A nanobody against a DUF5606 domain-containing protein

The starting design is a 120-residue nanobody that the model cannot place on its target with any confidence. The target is a DUF5606 domain-containing protein, or possibly one domain of it.

Target: MSLEKILSISGKPGLYVLKVQTRTGFVAESLLDGKKITVSLKSNVSLLSEISIYTYESEKPLAEIMQNIAKRENNGQTISHKEDNATLLSYFREVLPEYDEERVYASDVKKIVSWYNTLQEKGLLVADAPAVAEEDTTPTTEEVVAEKAKAPAKKAKAKKE

Starting nanobody: QVQLQESGGGLVQPGGSLRLSCTASESKRQVYSLGWYRQISGKERELVARIIGFIDYKDYSDSVKGRFTITRDNTKNTVYLQMNSLKRGDTAVYYCNAERQITTDFQAIWGQGTQVTVSS

Computed backbone of the complex, before any changes:
């Protein structure tokens, strides 16, 4: 599974696929509605392939966690991000028993399950599991020769000097 | 665990050049950005140049545009800063910096710093 072009953009719902870098930003396509938007390099952007989740011993890449969820759910949807915090945290303990409960919050788990369900619905979670009978076409990660732009994603760091 | 090792600083005349390098001392890790900051005496650390992730987007402060060039060698986990046309105002301690995203936090990793002195 590859999350290399999957973006979360602050202030915008859902996930996006990086399409092409432009002179002043980049073009991203919404996974919710397929519409393309131009995103400034100043925007706060997270690249899912570069996110890790705290564990007590170290960390685990989000991509591995998404694979674990997919395996547990037989490549189906998982629990809703709208569940209460206790339910979300209890679920996440089953997915990643070693997660650091002092550093990973319910809001983080909400994002993870929401992102998983979006990616699963769009067929972008290529499972290592046995072939699905319905002949899923391999999700096309559209390769852009120019790499993904992440310049605007200076989240909390932009406030540190 | 991961440490950054800088090298390449020193004394140089105005108009001269230096090349800084920074190597990660241990296993590779995902990083959000990799680059250089500097601290001019009496001032706060400021961005010099950085590379965002594994894409070829490079961010330079206005004071160094056209004179400094940042490059990365992924096979050696090394980032370089080529500093040309050095001015006395470039005298500073230069720090390698790596940032990575863990959950919602950005973790900053800093080198020990290397002195660059531009003087005649």
């Amino acid at each position: 599974m590859s999350l290399e072009k999957i973006l979360s953009i602050s202030g915008k719902p859902g996930l996006y696929v990086l399409k092409v870098q432009t002179r002043t930003g980049f073009v991203a396509e919404s996974l919710l509605d397929g519409k393309k938007i131009t995103v400034s390099l100043k925007s706060n952007v997270s690249l899912l392939s570069e996110i890790s989740i705290y564990t007590y011993e170290s960390e685990k890449p989000l991509a591995e966690i998404m694979q674990n969820i997919a395996k547990r759910e037989n490549n189906g949807q998982t629990i809703s991000h709208k569940e209460d915090n206790a339910t979300l945290l209890s679920y996440f303990r089953e997915v990643l028993p070693e997660y650091d409960e002092e550093r990973v919050y319910a809001s983080d788990v909400k994002k993870i399950v929401s992102w998983y369900n979006t990616l699963q619905e769009k067929g972008l979670l290529v499972a290592d599991a046995p072939a699905v009978a319905e002949e899923d076409t391999t999700p096309t990660t559209e390769e852009v020769v120019a790499e993904k732009a992440k310049a605007p994603a200076k989240k909390a760091k932009a406030k540190k000097e | 665990q991961v440490q950054l090792q800088e090298s390449g600083g020193g004394l140089v005349q105005p108009g001269g050049s230096l090349r800084l390098s920074c190597t990660a001392s241990e296993s590779k890790r995902q990083v959000y950005s990799l680059g250089w900051y500097r601290q001019i005496s009496g001032k706060e650390r400021e961005l010099v140049a950085r590379i965002i992730g594994f894409i070829d987007y490079k961010d330079y402060s206005d004071s160094v545009k056209g004179r400094f060039t940042i490059t990365r060698d992924n096979t050696k986990n090394t980032v370089y800063l080529q500093m040309n046309s050095l001015k006395r105002g470039d005298t500073a301690v230069y720090y390698c910096n790596a940032e990575r995203q863990i959950t919602t936090d950005f973790q900053a990793i800093w080198g020990q710093g290397t002195q660059v002195t531009v003087s005649s």

All structures and outcomes here are computed, and none has been checked by experiment. Numbering runs sequentially along each chain rather than by an antibody scheme. Each trial swaps nanobody residues in the reference, the best design so far, which is initially the starting one.

Trial 1. Q107E, in CDR3, registers as a predicted gain in affinity. The nanobody now settles on the target, although the new glutamate only grazes target Y54, too little contact to explain the improvement. E107 is carried forward in the new reference.

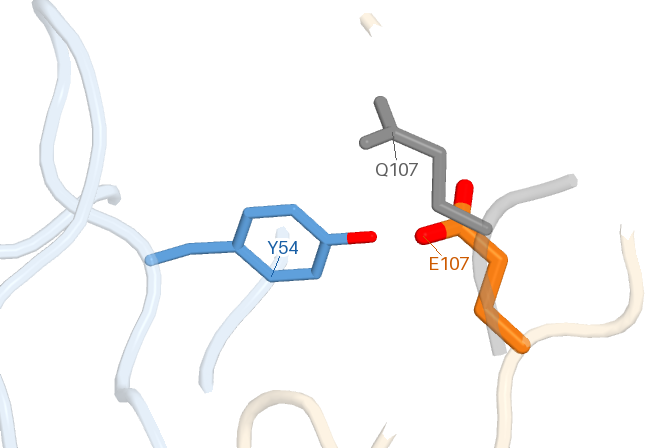
Q107E beside target Y54, with the old side chain in gray, the new one in orange and target residues in blue. Dashes in these pictures mark polar contacts in a single prediction; the description keeps to bonds found in a majority of the models.

Trial 2. According to the model, Y32K, D56G and Q101L together weaken binding. In the reference, Y32 of CDR1 rests on target V45, D56 of CDR2 has no consistent partner, and Q101 of CDR3 lies against target S46, E50 and I51. The variant has no reliable placement, and no single swap can be blamed from this trial.

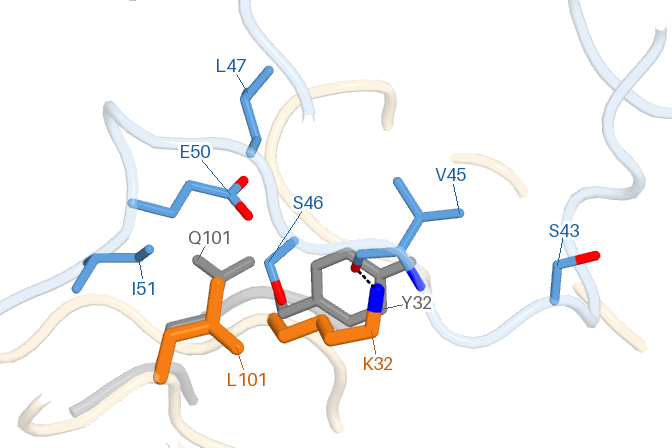
Q101L and Y32K with target V45, S46, L47, E50 and I51.

Trial 3. For Q101L alone, the computed consequence is poorer complex formation. Besides its packing, the glutamine hydrogen-bonds to the backbone of target L47 and pairs main chain to main chain with target S52. Leucine has similar bulk but no amide, so the missing side-chain hydrogen bond may be why the pose becomes uncertain.

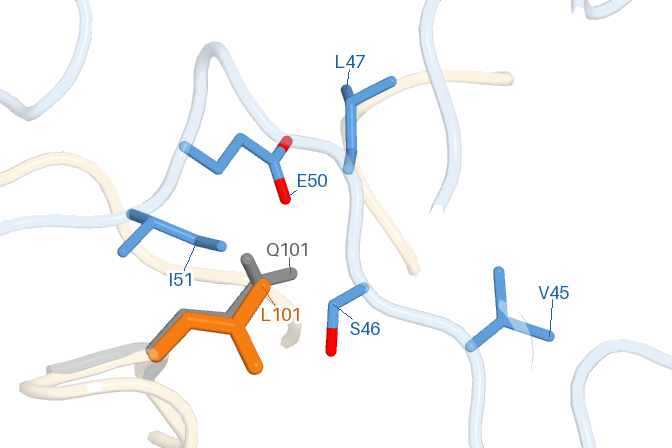
Q101L with target S46, L47, E50 and I51.

Trial 4. With T103Y in CDR3, the nanobody is expected to fall far behind the reference. The threonine sits against target D108 while its backbone bonds to that of target S52. With tyrosine, no clear pose remains. Backbone pairing holds the chains close, and I suspect there is little room for a ring.

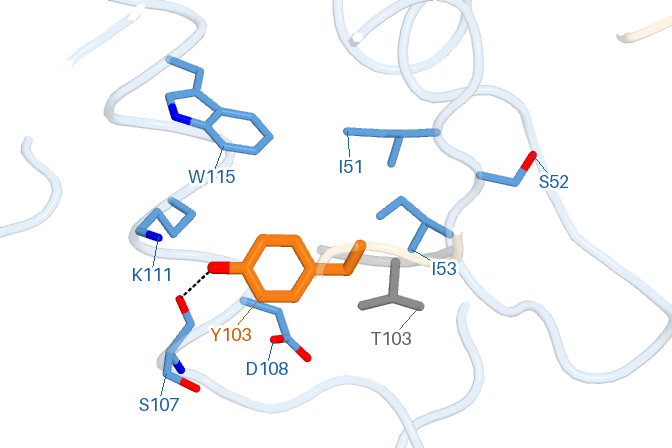
T103Y with target S52, I53, D108 and K111.

Trial 5. The variant carrying D56K, T103V and F106I shows a large predicted loss of affinity and no dependable pose. D56 has no regular contact to lose, and F106 of CDR3 only brushes target V45 and S46. Valine matches threonine in size, so the hydroxyl at 103 may matter too, though the accompanying swaps leave that open.

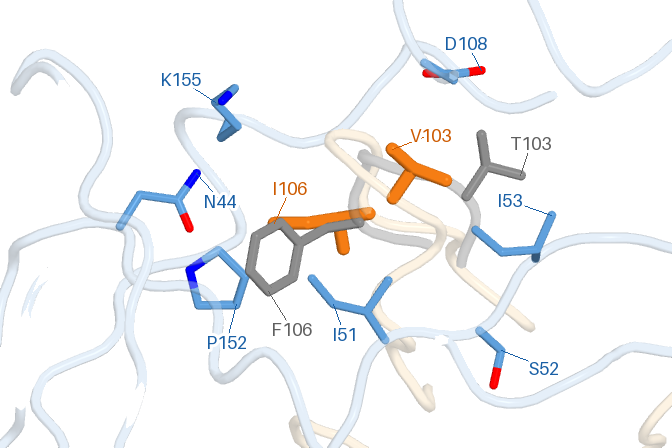
T103V and F106I with target N44, S52, I53 and D108.

Trial 6. I55L, in CDR2, is modelled as unfavorable. The isoleucine nestles against target L18, Q21 and L41, whereas the leucine variant cannot be placed securely. The two are equally large and similarly greasy, which suggests that the position of the branch matters.

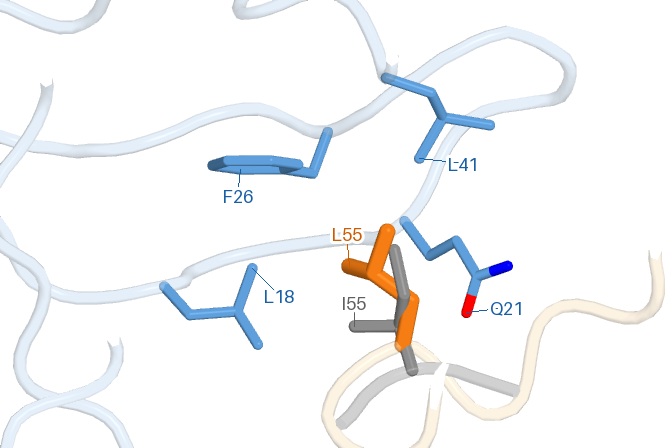
I55L with target L18, Q21, F26 and L41.

Trial 7. F54L, Q101L and T103I together register as a large predicted drop in affinity. Nanobody F54, in CDR2, covers a hydrophobic patch of target L7, L18, F26 and L47, which leucine would probably fill less well. The set also strips the polar groups from 101 and 103, and the pose is lost, with no way to apportion the damage.

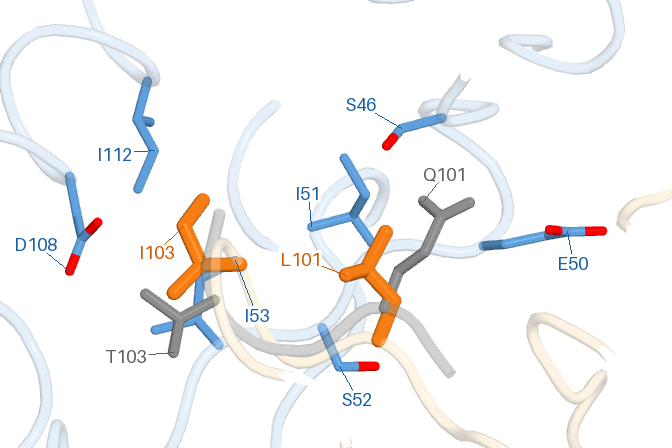
Q101L and T103I with target S46, E50, S52 and D108.

Trial 8. The model has I55Y, Q101F and T103F weakening binding sharply. Rings replace the isoleucine on target L18 and L41 and both residues that pair with target S52, and no convincing complex emerges. Crowding is plausible, but none of these swaps is tried alone.

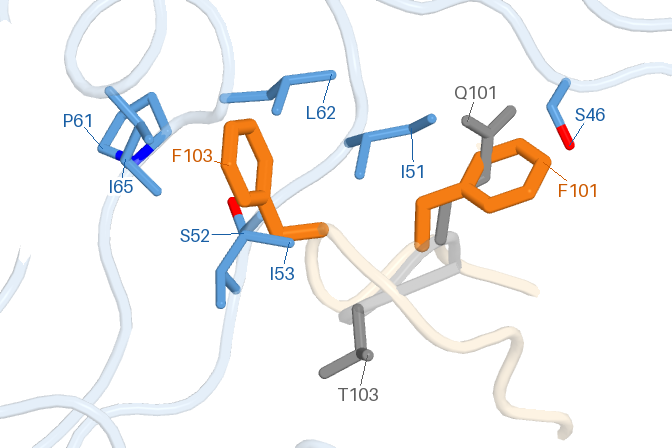
T103F and Q101F, laid onto the earlier pose, with target S46, I51, S52 and I53.

Trial 9. The computed effect of I102D, in CDR3, is much poorer complex formation. Isoleucine leans on target Y54 and E59, while the aspartate variant finds no firm seat. It probably gives up nonpolar contact with the ring and brings a negative charge up to the glutamate.

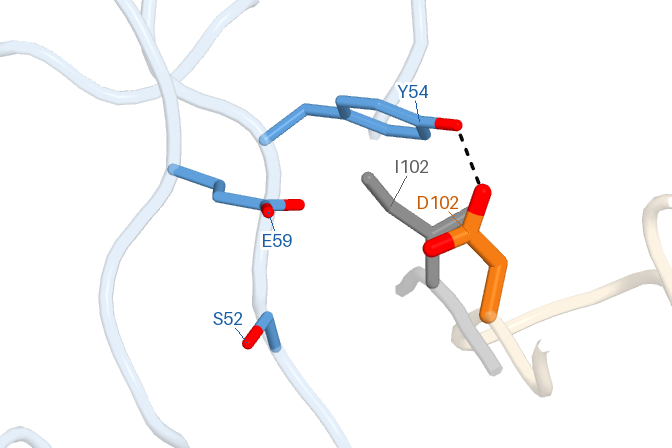
I102D with target S52, Y54 and E59.

Trial 10. With R29T, Y32H and I102F, the nanobody is expected to bind far better than the reference. The pose shifts. In CDR1, T29 keeps the arginine's hydrogen bond to target S52 and also tucks against target E50 and P61, while H32 trades the tyrosine's contact with target V45 for a hydrogen bond to E50. F102 lies on target S52 and Y54. Elsewhere, nanobody K28 reaches P61 and R100 bonds to S52, although T103 loses its backbone pairing and T104 leaves target D108. The credit belongs to the set, and all three swaps enter the new reference.

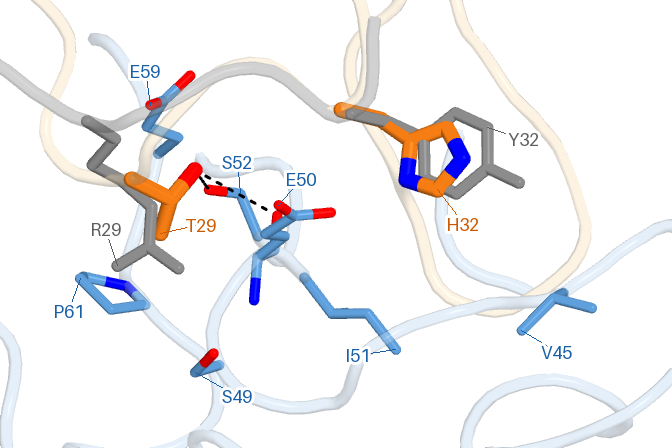
R29T and Y32H, with the old binder laid onto the new pose, beside target V45, E50, S52 and P61.

Trial 11. The variant with F54N, I55R and R100K shows a steep predicted fall in affinity and no trustworthy placement. R100, in CDR3, has a salt bridge to target E59 that lysine could in principle keep. The likelier trouble is putting polar and charged side chains where F54 and I55 cover the target's hydrophobic patch.

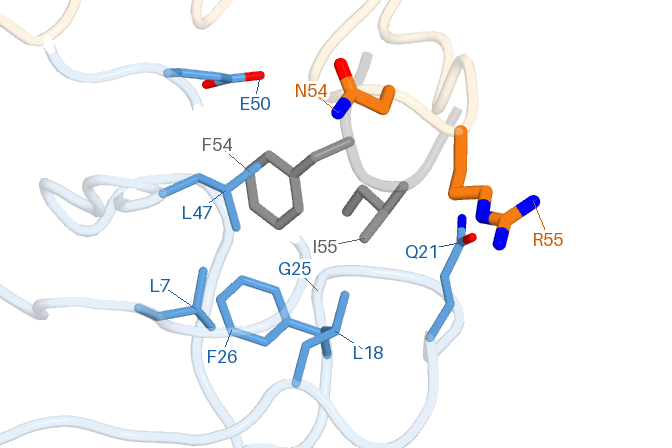
F54N and I55R, laid onto the earlier pose, with target L7, L18, F26 and L47.

Trial 12. K28L, in CDR1, is modelled as strongly unfavorable. The lysine rests on target P61, despite the like charge of target K60 nearby. Leucine removes that potential repulsion but finds no lasting contact, and neighboring T29 comes away from target E50, S52 and P61. A new backbone hydrogen bond from nanobody F54 to E50 does not compensate.

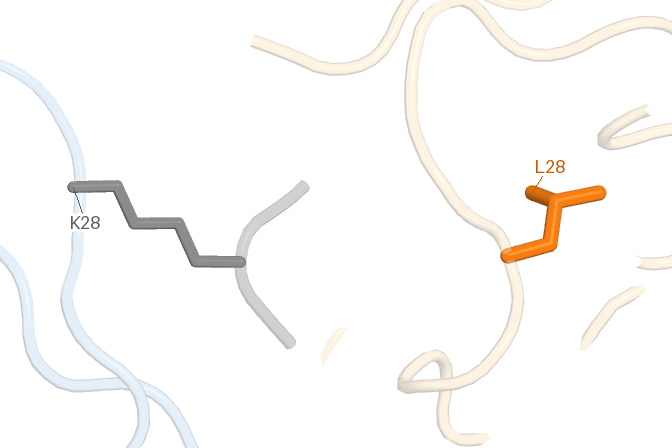
K28L, with the old binder laid onto the new pose and no target residue near enough to draw.

Trial 13. F54W, Y57W and R100D together register as a large predicted affinity loss, leaving the pose undefined. The tryptophans enlarge the CDR2 rings that lie on the hydrophobic patch and on target L41, respectively. Aspartate puts an acid where arginine pairs with target E59. Crowding, repulsion or both could be responsible.

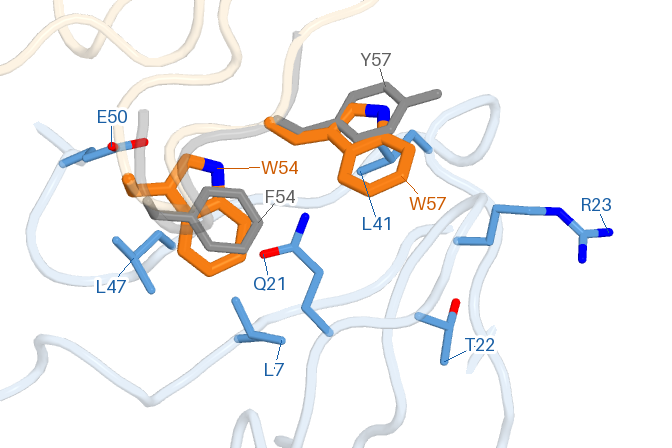
F54W and Y57W, laid onto the earlier pose, with target L7, Q21, L41 and L47.

Trial 14. According to the model, F54S, Y57V and R100K greatly reduce binding. V57 still touches target L41 and K100 keeps the bridge to target E59, but S54 offers only a backbone hydrogen bond to target E50 in place of the ring's packing. Nanobody K28, T29 and I55 also lose contacts. The uncovered hydrophobic patch seems the likeliest cause.

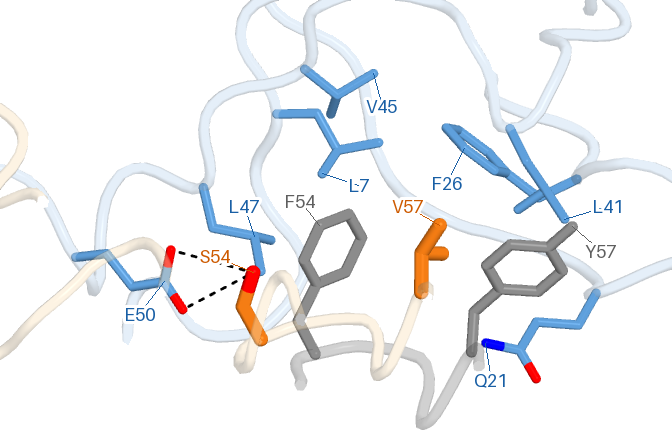
F54S and Y57V with target L7, F26, L41, L47 and E50.

Trial 15. For K28Y, the computed result is a much less favorable complex. Like leucine, tyrosine fails to hold target P61, and T29 again loses its partners, even as F102 picks up target E59. Lysine's flexible chain or its charge appears to help seat CDR1.

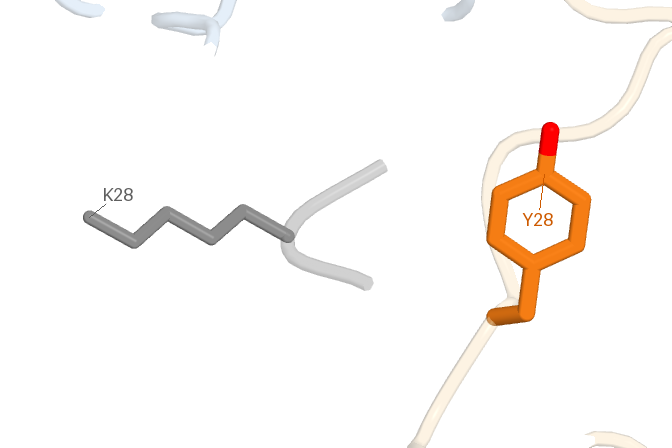
K28Y, with the old binder laid onto the new pose and no target residue within drawing range.

Trial 16. With R100K alone, the nanobody is expected to outbind the reference. Lysine gives up the arginine's hydrogen bond to target S52 but keeps the salt bridge to target E59. T103 regains its backbone pairing with S52 and K28 adds a backbone hydrogen bond to E59, while Q101 slips off target E50. The slimmer side chain may let the loops settle better, which also points to the CDR2 swaps as the problem in trials 11 and 14. K100 is kept.

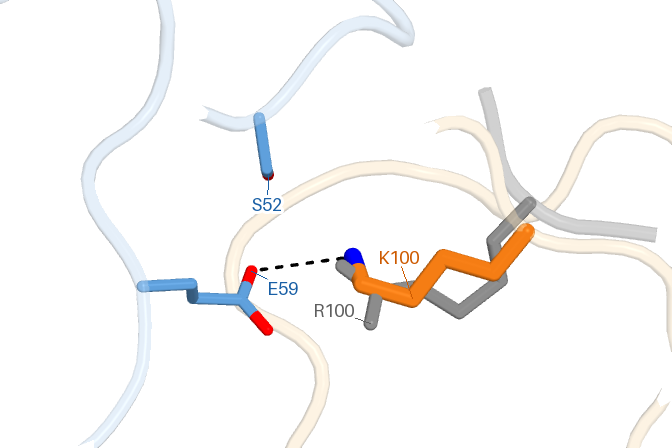
R100K with target S52 and E59.

The best design overall carries R29T, Y32H, R100K, I102F and Q107E. It has a confidently modelled interface and is predicted to bind far better than the start.

Final nanobody: QVQLQESGGGLVQPGGSLRLSCTASESKTQVHSLGWYRQISGKERELVARIIGFIDYKDYSDSVKGRFTITRDNTKNTVYLQMNSLKRGDTAVYYCNAEKQFTTDFEAIWGQGTQVTVSS

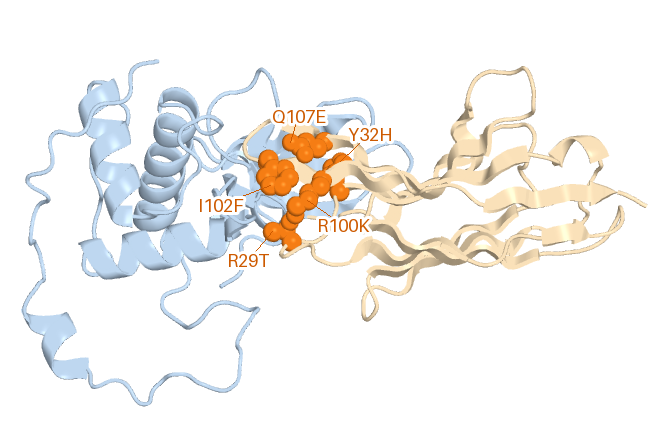
The final complex, with the target in pale blue, the nanobody in pale orange and the side chains that differ from the start as orange spheres.

The predictions favor a binder that covers the target's hydrophobic patch and pairs with the strand at target S52. In CDR2, that means F54 on target L7, F26, V45 and L47, with a beta-branched I55 on target L18, F26 and L41, and Y57 also on L41.

In CDR3, the model favors polar Q101 and compact T103 along that strand, a nonpolar residue such as F102 against target Y54, and lysine at 100 to bridge to target E59. E107 ends up hydrogen-bonded to Y54, and T104 rests on target K111. In CDR1, K28 lies on target E59 and P61, while T29 and H32, introduced together, offer hydrogen bonds around target E50.

The swaps to avoid, on these predictions, are leucine or tyrosine at 28, leucine at 55 or 101, aspartate at 102 and tyrosine at 103. Replacing F54 or putting an acid at 100 also looks risky, though those are only tried in combination.